Side-chain replacements in a nanobody against Dictyostelium dnaaf10

A surface that mixes exposed aromatic rings, charges of both signs and bare glycine backbone poses an awkward chemical problem: a binder has to cover the nonpolar parts without stranding polar groups away from water. This nanobody faced such a site on dynein axonemal assembly factor 10 (dnaaf10) from Dictyostelium discoideum. All structures and changes in binding were computed, and none was measured at the bench.

Target sequence: MSALGESNNKQNGKEILHNYVTKKLTSQPYSCQWIPTSCSVVTVGKKTSGGISKGDIKIHQLEFDDTSGDPKLNLVYENEFTNPFRCLSFFKQANQLQQQDNRKFITGDFNGQISEWDSDICDIPIWGVKGAHQGSISAIDAYADNLVVCGGKDGTIKVYDTRIKPNSANDNNGNNSSPISTFEQTNKSNCWSICTNDNNIIAGFENGDLNIYNLKTNSIQSTTKLNGGICSIDSNDRSNILNQFLITTNKSFISIASFNNNNNNNIEFKDYDINKEPNQTIWSGIYSPWNKKDNENIFTIAQGDGSVSMYRDDCKLIDKVLVSDLPILSLDYSKDRKGLLCCISLKKQLSILISPC

Starting nanobody: EVQLVESGGGLVQAGGSLRLFCAASGFTFSSTSMAWLRQAPGKRREWVALISEGGDTDYADSVKDRFTISRDNAKNTVSLQMNSLKPEDTAIYFCATREYEVKPNSRWIFDFWGQGTQVTVSS

Predicted structure:
Amino acid sequence: MSALGESNNKQNGKEILHNYVTKKLTSQPYSCQWIPTSCSVVTVGKKTSGGISKGDIKIHQLEFDDTSGDPKLNLVYENEFTNPFRCLSFFKQANQLQQQDNRKFITGDFNGQISEWDSDICDIPIWGVKGAHQGSISAIDAYADNLVVCGGKDGTIKVYDTRIKPNSANDNNGNNSSPISTFEQTNKSNCWSICTNDNNIIAGFENGDLNIYNLKTNSIQSTTKLNGGICSIDSNDRSNILNQFLITTNKSFISIASFNNNNNNNIEFKDYDINKEPNQTIWSGIYSPWNKKDNENIFTIAQGDGSVSMYRDDCKLIDKVLVSDLPILSLDYSKDRKGLLCCISLKKQLSILISPC
Amino acid sequence: EVQLVESGGGLVQAGGSLRLFCAASGFTFSSTSMAWLRQAPGKRREWVALISEGGDTDYADSVKDRFTISRDNAKNTVSLQMNSLKPEDTAIYFCATREYEVKPNSRWIFDFWGQGTQVTVSS
């Protein structure tokens, strides 16, 4: 299908946010991210056949027709696994635009297992922990070469180092997992979102709790409560994730948090209503890695109404596109091709978007 | 095998009330979310109400304050009390549930459906 010339792709000589190509998938994806140093996208999710649900991993490559130049998404890998996957994360770097060779990613599934994959050979996980959480893993984020933080239904936050081999003993059936840190919640609210680097974790919960943990002291640094469940968290600066971070909610608003040096080093939150209708879910929000000049920050959100919208960090709308008539769950910027985003919907679609920033 | 059987539909005058029931079997009822959806002639199916395993409820704006969803874990039933009915509430009403909870919002993800019960609201 095409965003190809069916709409005006430029306005006043500028690129507009638009759907470039969409492909219908044979499975329901729940998360997508670009493979570093590539034009390929990983999707993970659920494939149901004959009443049995399995996890799947698909890799699509963005290609162009030799004659027309029209874009297409070519399926170059797929495989099925026992447990449906909920989330995935490549390893984020302090400088997101610096070329990197680490093409590994982490999955979290509905049965509490985390797994590490080499995106070049996804037949067998290269590392993993069975029973990392009791119940579903809804949030995962990976940093540098080895740091993995996950959270889910049991309300715990667990930190792993992938260089540490899972302990395997015959009497334990190889399921001994040793997180390097565990943070527990008395209220056991479901953890829906995580953003991490090597100094801090920001975690968001269904009940609106937002917790910041210090990895150097292995302790909670601050707590805040928002008036909505916290769907996603992203930072403008992976080397200092507390500099500015974007919080999306299931109550039709976002919050932009920033560090205020002039106010006893407190984090200040500014809430912005995105929709007039209450209780709309803003599934994902991420900063563009491309427009970091002079502290200008641009972010993009994916919403339950099927739209994707770009904003400046004062929440001034830049552009909006309707991608699907069902929710957009996951969104990611390419770090290799400026202006490319991928997203997936509950209508079993993978879409590539082109944006002005 | 998951089975969901709706009942309690019928013809009612505008402003009236009706109570729908859904009998569930073939799964662990107390650990799953249950929902009601509806489909009017010529329209897309729309979500109406949800009740979580813990009893938390959520409603579409069009029915909020008029409809009440509830569950009885001892009888494996979910019900929908519909008050102040309007002609635009005319639809086939479906009971639904899901295999996996996809947070933060699972309104749109249902794996199993009943056959539905007709509700007709006359003016």

Numbering is sequential along each chain and follows no antibody scheme. Each round was built on the running best, initially the starting nanobody.

1. W108V replaced a CDR3 tryptophan that lay against the target's Leu326 and Pro327. The replacement was predicted to be damaging and was dropped. The variant could not be placed reliably on the target, so it is only an inference that a small, branched valine was a poor substitute for an aromatic ring here.

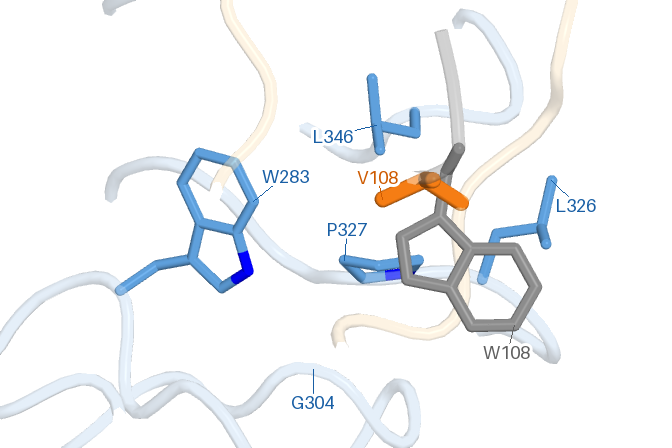
W108V near target Trp283, Leu326, Pro327 and Leu346, with the old side chain in gray, the new one in orange and target residues in blue. These views use one predicted model apiece and draw its polar contacts as dashes; the text counts only contacts that most of the models share.

2. T32H changed a CDR1 threonine that had no consistent contact with the target. It came out level in the prediction, and the running best stood. His32 found no steady partner either. Elsewhere, target Lys153 traded its salt bridge with binder Glu53 for a backbone hydrogen bond with binder Ser31, among other shifts that may have cancelled out.

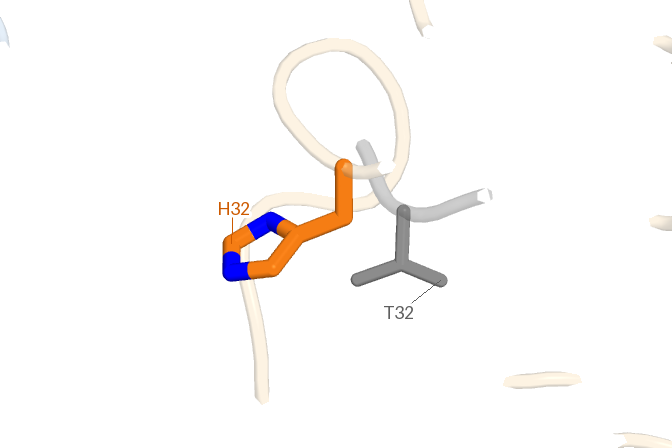
T32H on the binder, with no target residue close enough to be drawn.

3. T32W put a tryptophan in place of the same unengaged threonine. This came out ahead in the prediction and became the running best. Trp32 rested against target Thr48 and Gly51, and binder Phe112 also met Thr48, although the salt bridge from binder Glu53 was lost. The indole probably spanned a gap that threonine and histidine could not, and glycine, lacking a side chain, lets a flat ring approach closely.

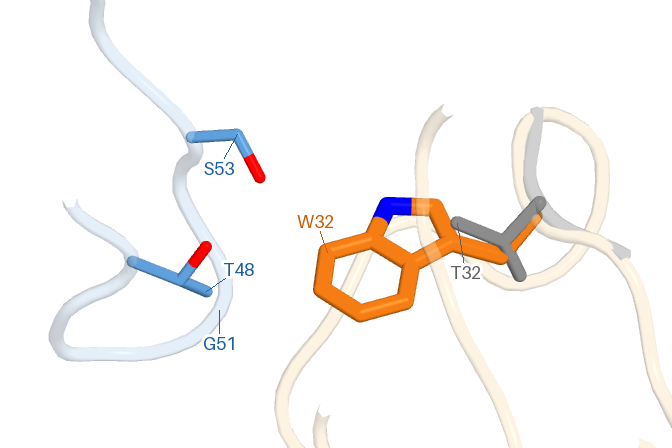
T32W with target Thr48, Gly51 and Ser53, the old binder laid onto the new pose.

4. E101S and P104L were made together in CDR3, where Glu101 only grazed target Phe110 and Pro104 nestled among target Trp192, Cys231 and Trp283. The pair was predicted to be severely damaging and was discarded. No dependable binding mode emerged. Proline both restrains a loop and stacks well on tryptophan, so its loss was the likelier cause, though the two replacements were not separated.

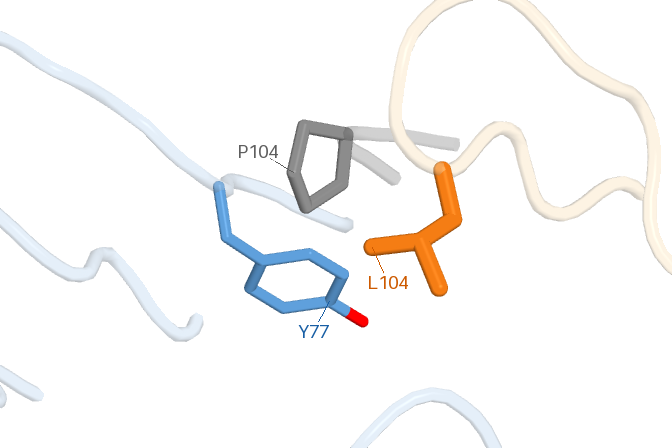
P104L with target Tyr77, the old binder laid onto the new pose.

5. F112L removed the CDR3 ring that leaned on target Thr48. It was predicted to be tolerated, with no gain, so phenylalanine stayed. Leu112 made no lasting contact, which suggested that the plain ring's packing had contributed little.

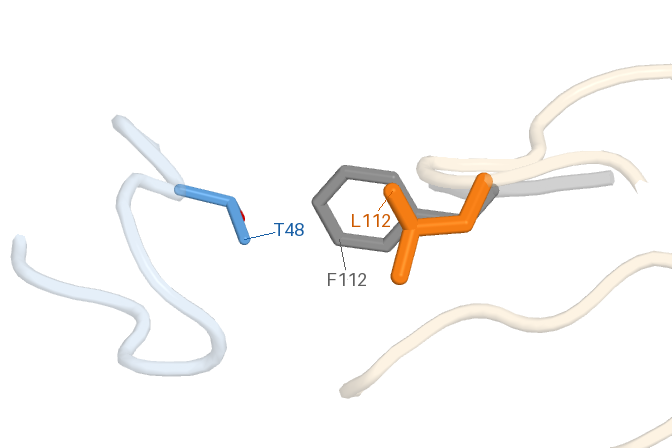
F112L beside target Thr48.

6. K103W was combined with F112L. In the binder, Lys103 had lain on target Trp192, formed a salt bridge with Glu206 and made a backbone hydrogen bond to Arg86, while Phe112 touched target Thr48. The prediction put the variant about even with the running best, and neither replacement was kept. Trp103 preserved the backbone bond and the Trp192 contact, while Leu112 again had no partner. The salt bridge appeared dispensable, although a new one between binder Glu101 and target Lys153 may have compensated.

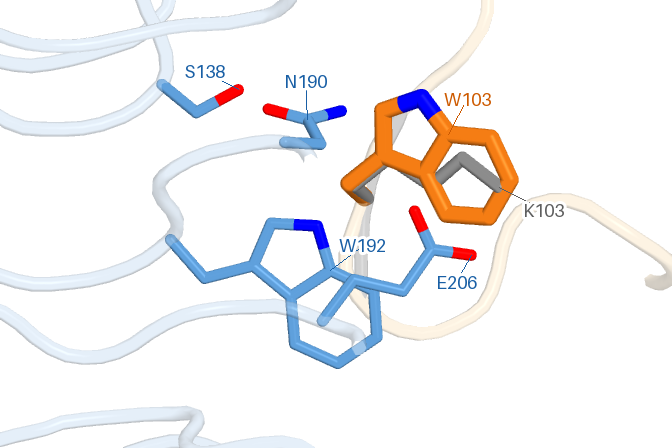
K103W among target Ser138, Asn190, Trp192 and Glu206.

7. K103Y and F112Y placed tyrosines at the same two positions, one facing target Arg86, Trp192 and Glu206, the other Thr48. The pair came out far ahead in the prediction, and both were carried forward. Tyr103 kept the backbone bond and covered target Asn190 as well as Trp192. Tyr112 lay against target Thr48 and Gly51 and hydrogen-bonded to the backbone of Gly50 and Gly51. A hydroxyl satisfying exposed backbone is an attractive explanation, but neither tyrosine was tested alone.

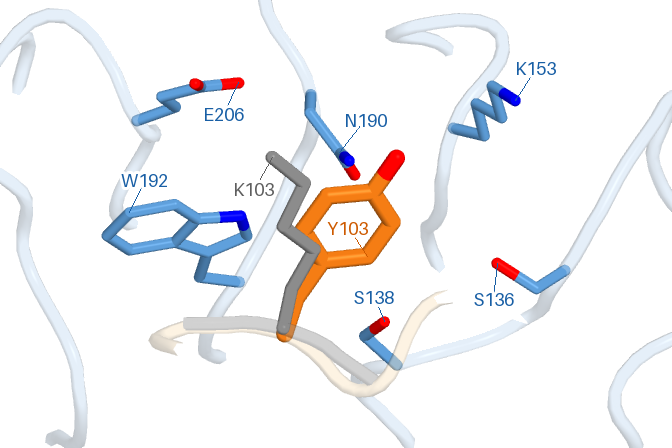
K103Y with target Lys153, Asn190, Trp192 and Glu206.

8. N105D and W108Y altered two CDR3 residues. Asn105 hydrogen-bonded to target Thr281 and touched Trp283, whereas Trp108 by now had no steady contact. The replacements were predicted to be tolerated, leaving the running best unchanged. Asp105 reproduced the contacts of the similarly shaped asparagine, and Tyr108 merely brushed target Leu346, which probably explains why little changed.

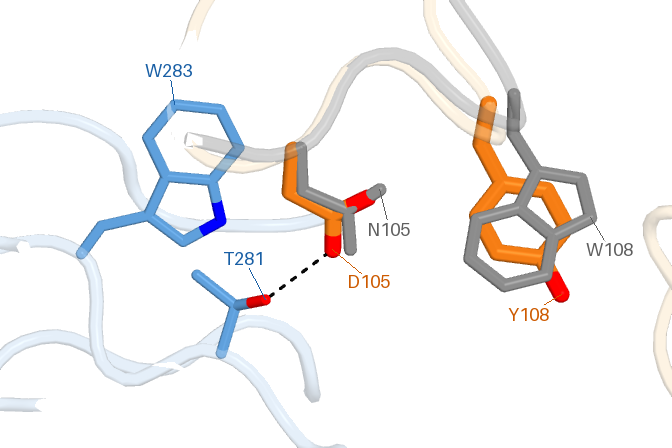
N105D and W108Y with target Thr281 and Trp283.

9. P104V and W108F exchanged the proline seated on target Trp192, Cys231 and Trp283, along with the binder's unpartnered tryptophan. This variant fell far behind in the prediction and was set aside. Its position on the target was too uncertain to read contacts from. Since phenylalanine conserved an aromatic ring, suspicion fell mainly on valine, which is nonpolar but cannot constrain the backbone as proline does.

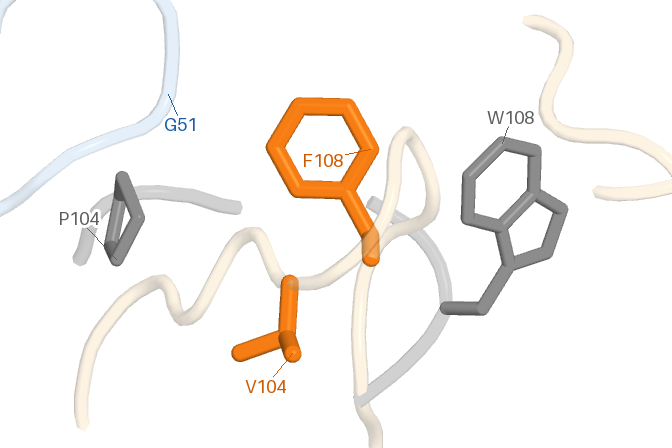
P104V and W108F with target Gly51, the old binder laid onto the new pose.

10. G26Y came with D111L. Gly26 in CDR1 skimmed target Gly50 and Gly51, while Asp111 in CDR3 formed a salt bridge with target Lys46 and a hydrogen bond with Thr48. Together they were predicted to be very damaging, and both were dropped. No trustworthy complex resulted. Leucine can make neither polar interaction, but a bulky tyrosine replacing glycine could also have crowded the interface.

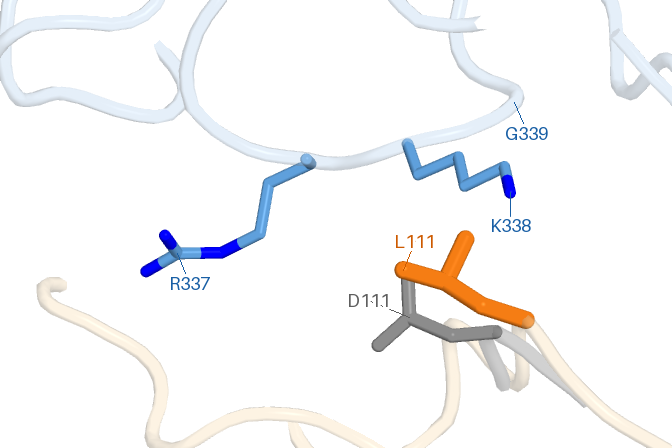
D111L with target Arg337, Lys338 and Gly339, the old binder laid onto the new pose.

11. Y103M and W108F replaced the tyrosine that contacted target Arg86, Asn190 and Trp192, and the tryptophan that still lacked a steady partner. The combination was predicted to be advantageous and became the running best. Met103 retained the backbone bond to Arg86 and the packing against Trp192, while Phe108 stayed unengaged. Flexible methionine may fit the target's indole more comfortably, but the contacts did not explain the gain, and either replacement could have supplied it.

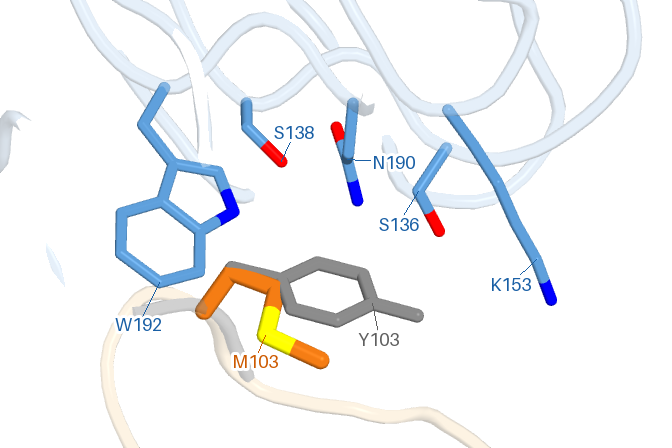
Y103M among target Ser138, Lys153, Asn190 and Trp192.

12. I109M changed a CDR3 isoleucine that sat against target Trp283 and Leu346. The prediction showed no real difference, so isoleucine was retained. Met109 touched the same residues, suggesting that this nonpolar patch accepted either a branched or a straight chain.

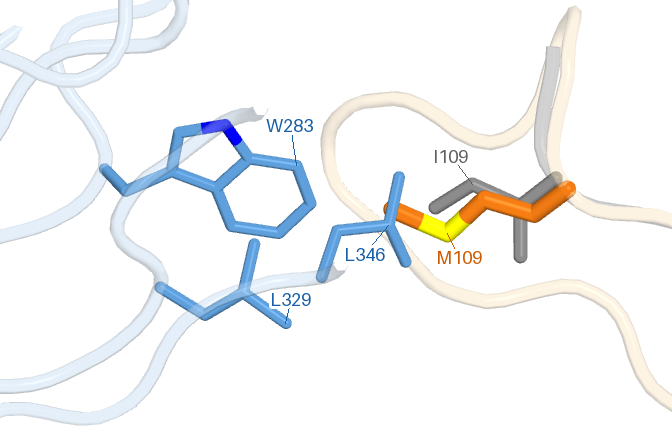
I109M near target Trp283, Leu329 and Leu346.

13. D111Q put a neutral amide in place of the carboxylate that engaged target Lys46 and Thr48. It came out far behind in the prediction and was not kept. The variant had no convincing placement on the target. As a single replacement, it showed that the prediction depended on Asp111 itself, probably through its charge, its short reach or both.

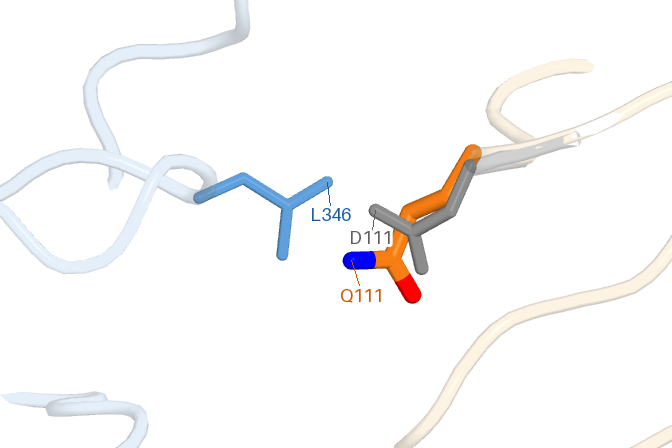
D111Q with target Leu346, the old binder laid onto the new pose.

14. E101I and M103D replaced a glutamate that lightly touched target Phe110 and Lys153, and the methionine lying on target Trp192. The pair was predicted to be strongly damaging, and the running best stood. Ile101 remained marginal. Asp103 kept the backbone bond and gained hydrogen bonds to target Asn190 and Trp192, but brought its negative charge close to Glu206. Binder Tyr100 and Asn105 also lost their hydrogen bonds to target Asn111 and Thr281. Repulsion and the cost of stripping water from a carboxylate plausibly outweighed the new bonds, though Ile101 may have contributed.

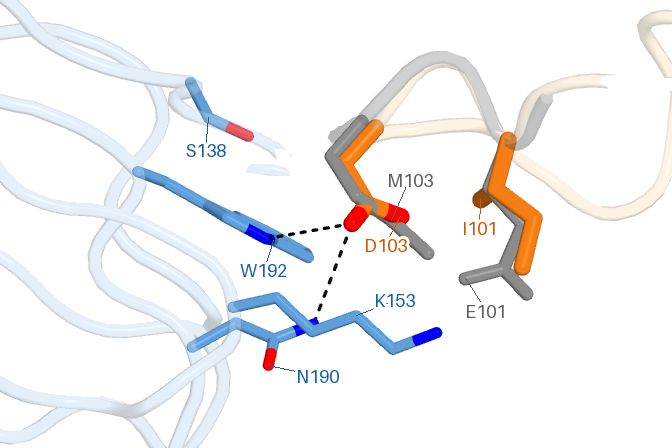
M103D and E101I with target Ser138, Lys153, Asn190 and Trp192.

The best design overall was that of round 11, which differed from the start by T32W, K103M, W108F and F112Y. It came out far ahead of the start in the prediction, with a confidently modelled interface.

Final nanobody: EVQLVESGGGLVQAGGSLRLFCAASGFTFSSWSMAWLRQAPGKRREWVALISEGGDTDYADSVKDRFTISRDNAKNTVSLQMNSLKPEDTAIYFCATREYEVMPNSRFIFDYWGQGTQVTVSS

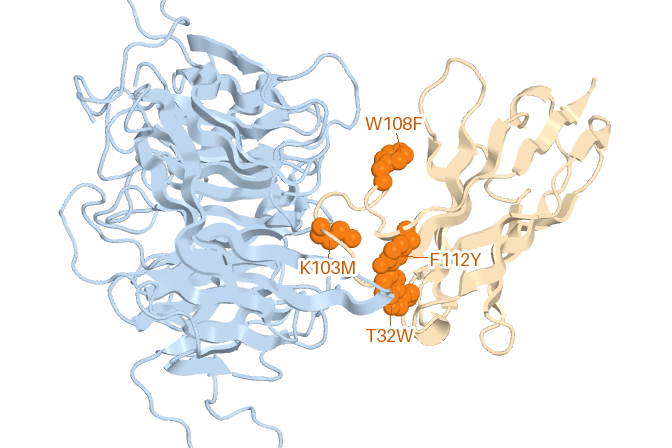
The whole final complex, with the target in pale blue, the binder in pale orange and the side chains that differ from the start as orange spheres.

The predictions favored an interface carried mainly by CDR3. At its nonpolar centre, binder Tyr100 covered target Pro84 and Phe110, and Val102 met target Tyr30, Arg86, Phe110 and Trp283, although neither was varied. Proline was preferred at binder position 104, against target Trp192 and Trp283, while 109 accepted isoleucine or methionine. Position 103 suited a sizeable neutral side chain, such as methionine or tyrosine, lying on Trp192.

Around that centre, the predictions favored aspartate at 111 for target Lys46 and Thr48, tyrosine at 112 for the backbone of target Gly50 and Gly51, and tryptophan at 32 to reach the same stretch. Asparagine or aspartate at 105 could bond to target Thr281, and 108 was best kept aromatic. They argued against removing the binder's Asp111 and, on the evidence of paired replacements only, against giving up Pro104 or placing an acid at 103 beside target Glu206.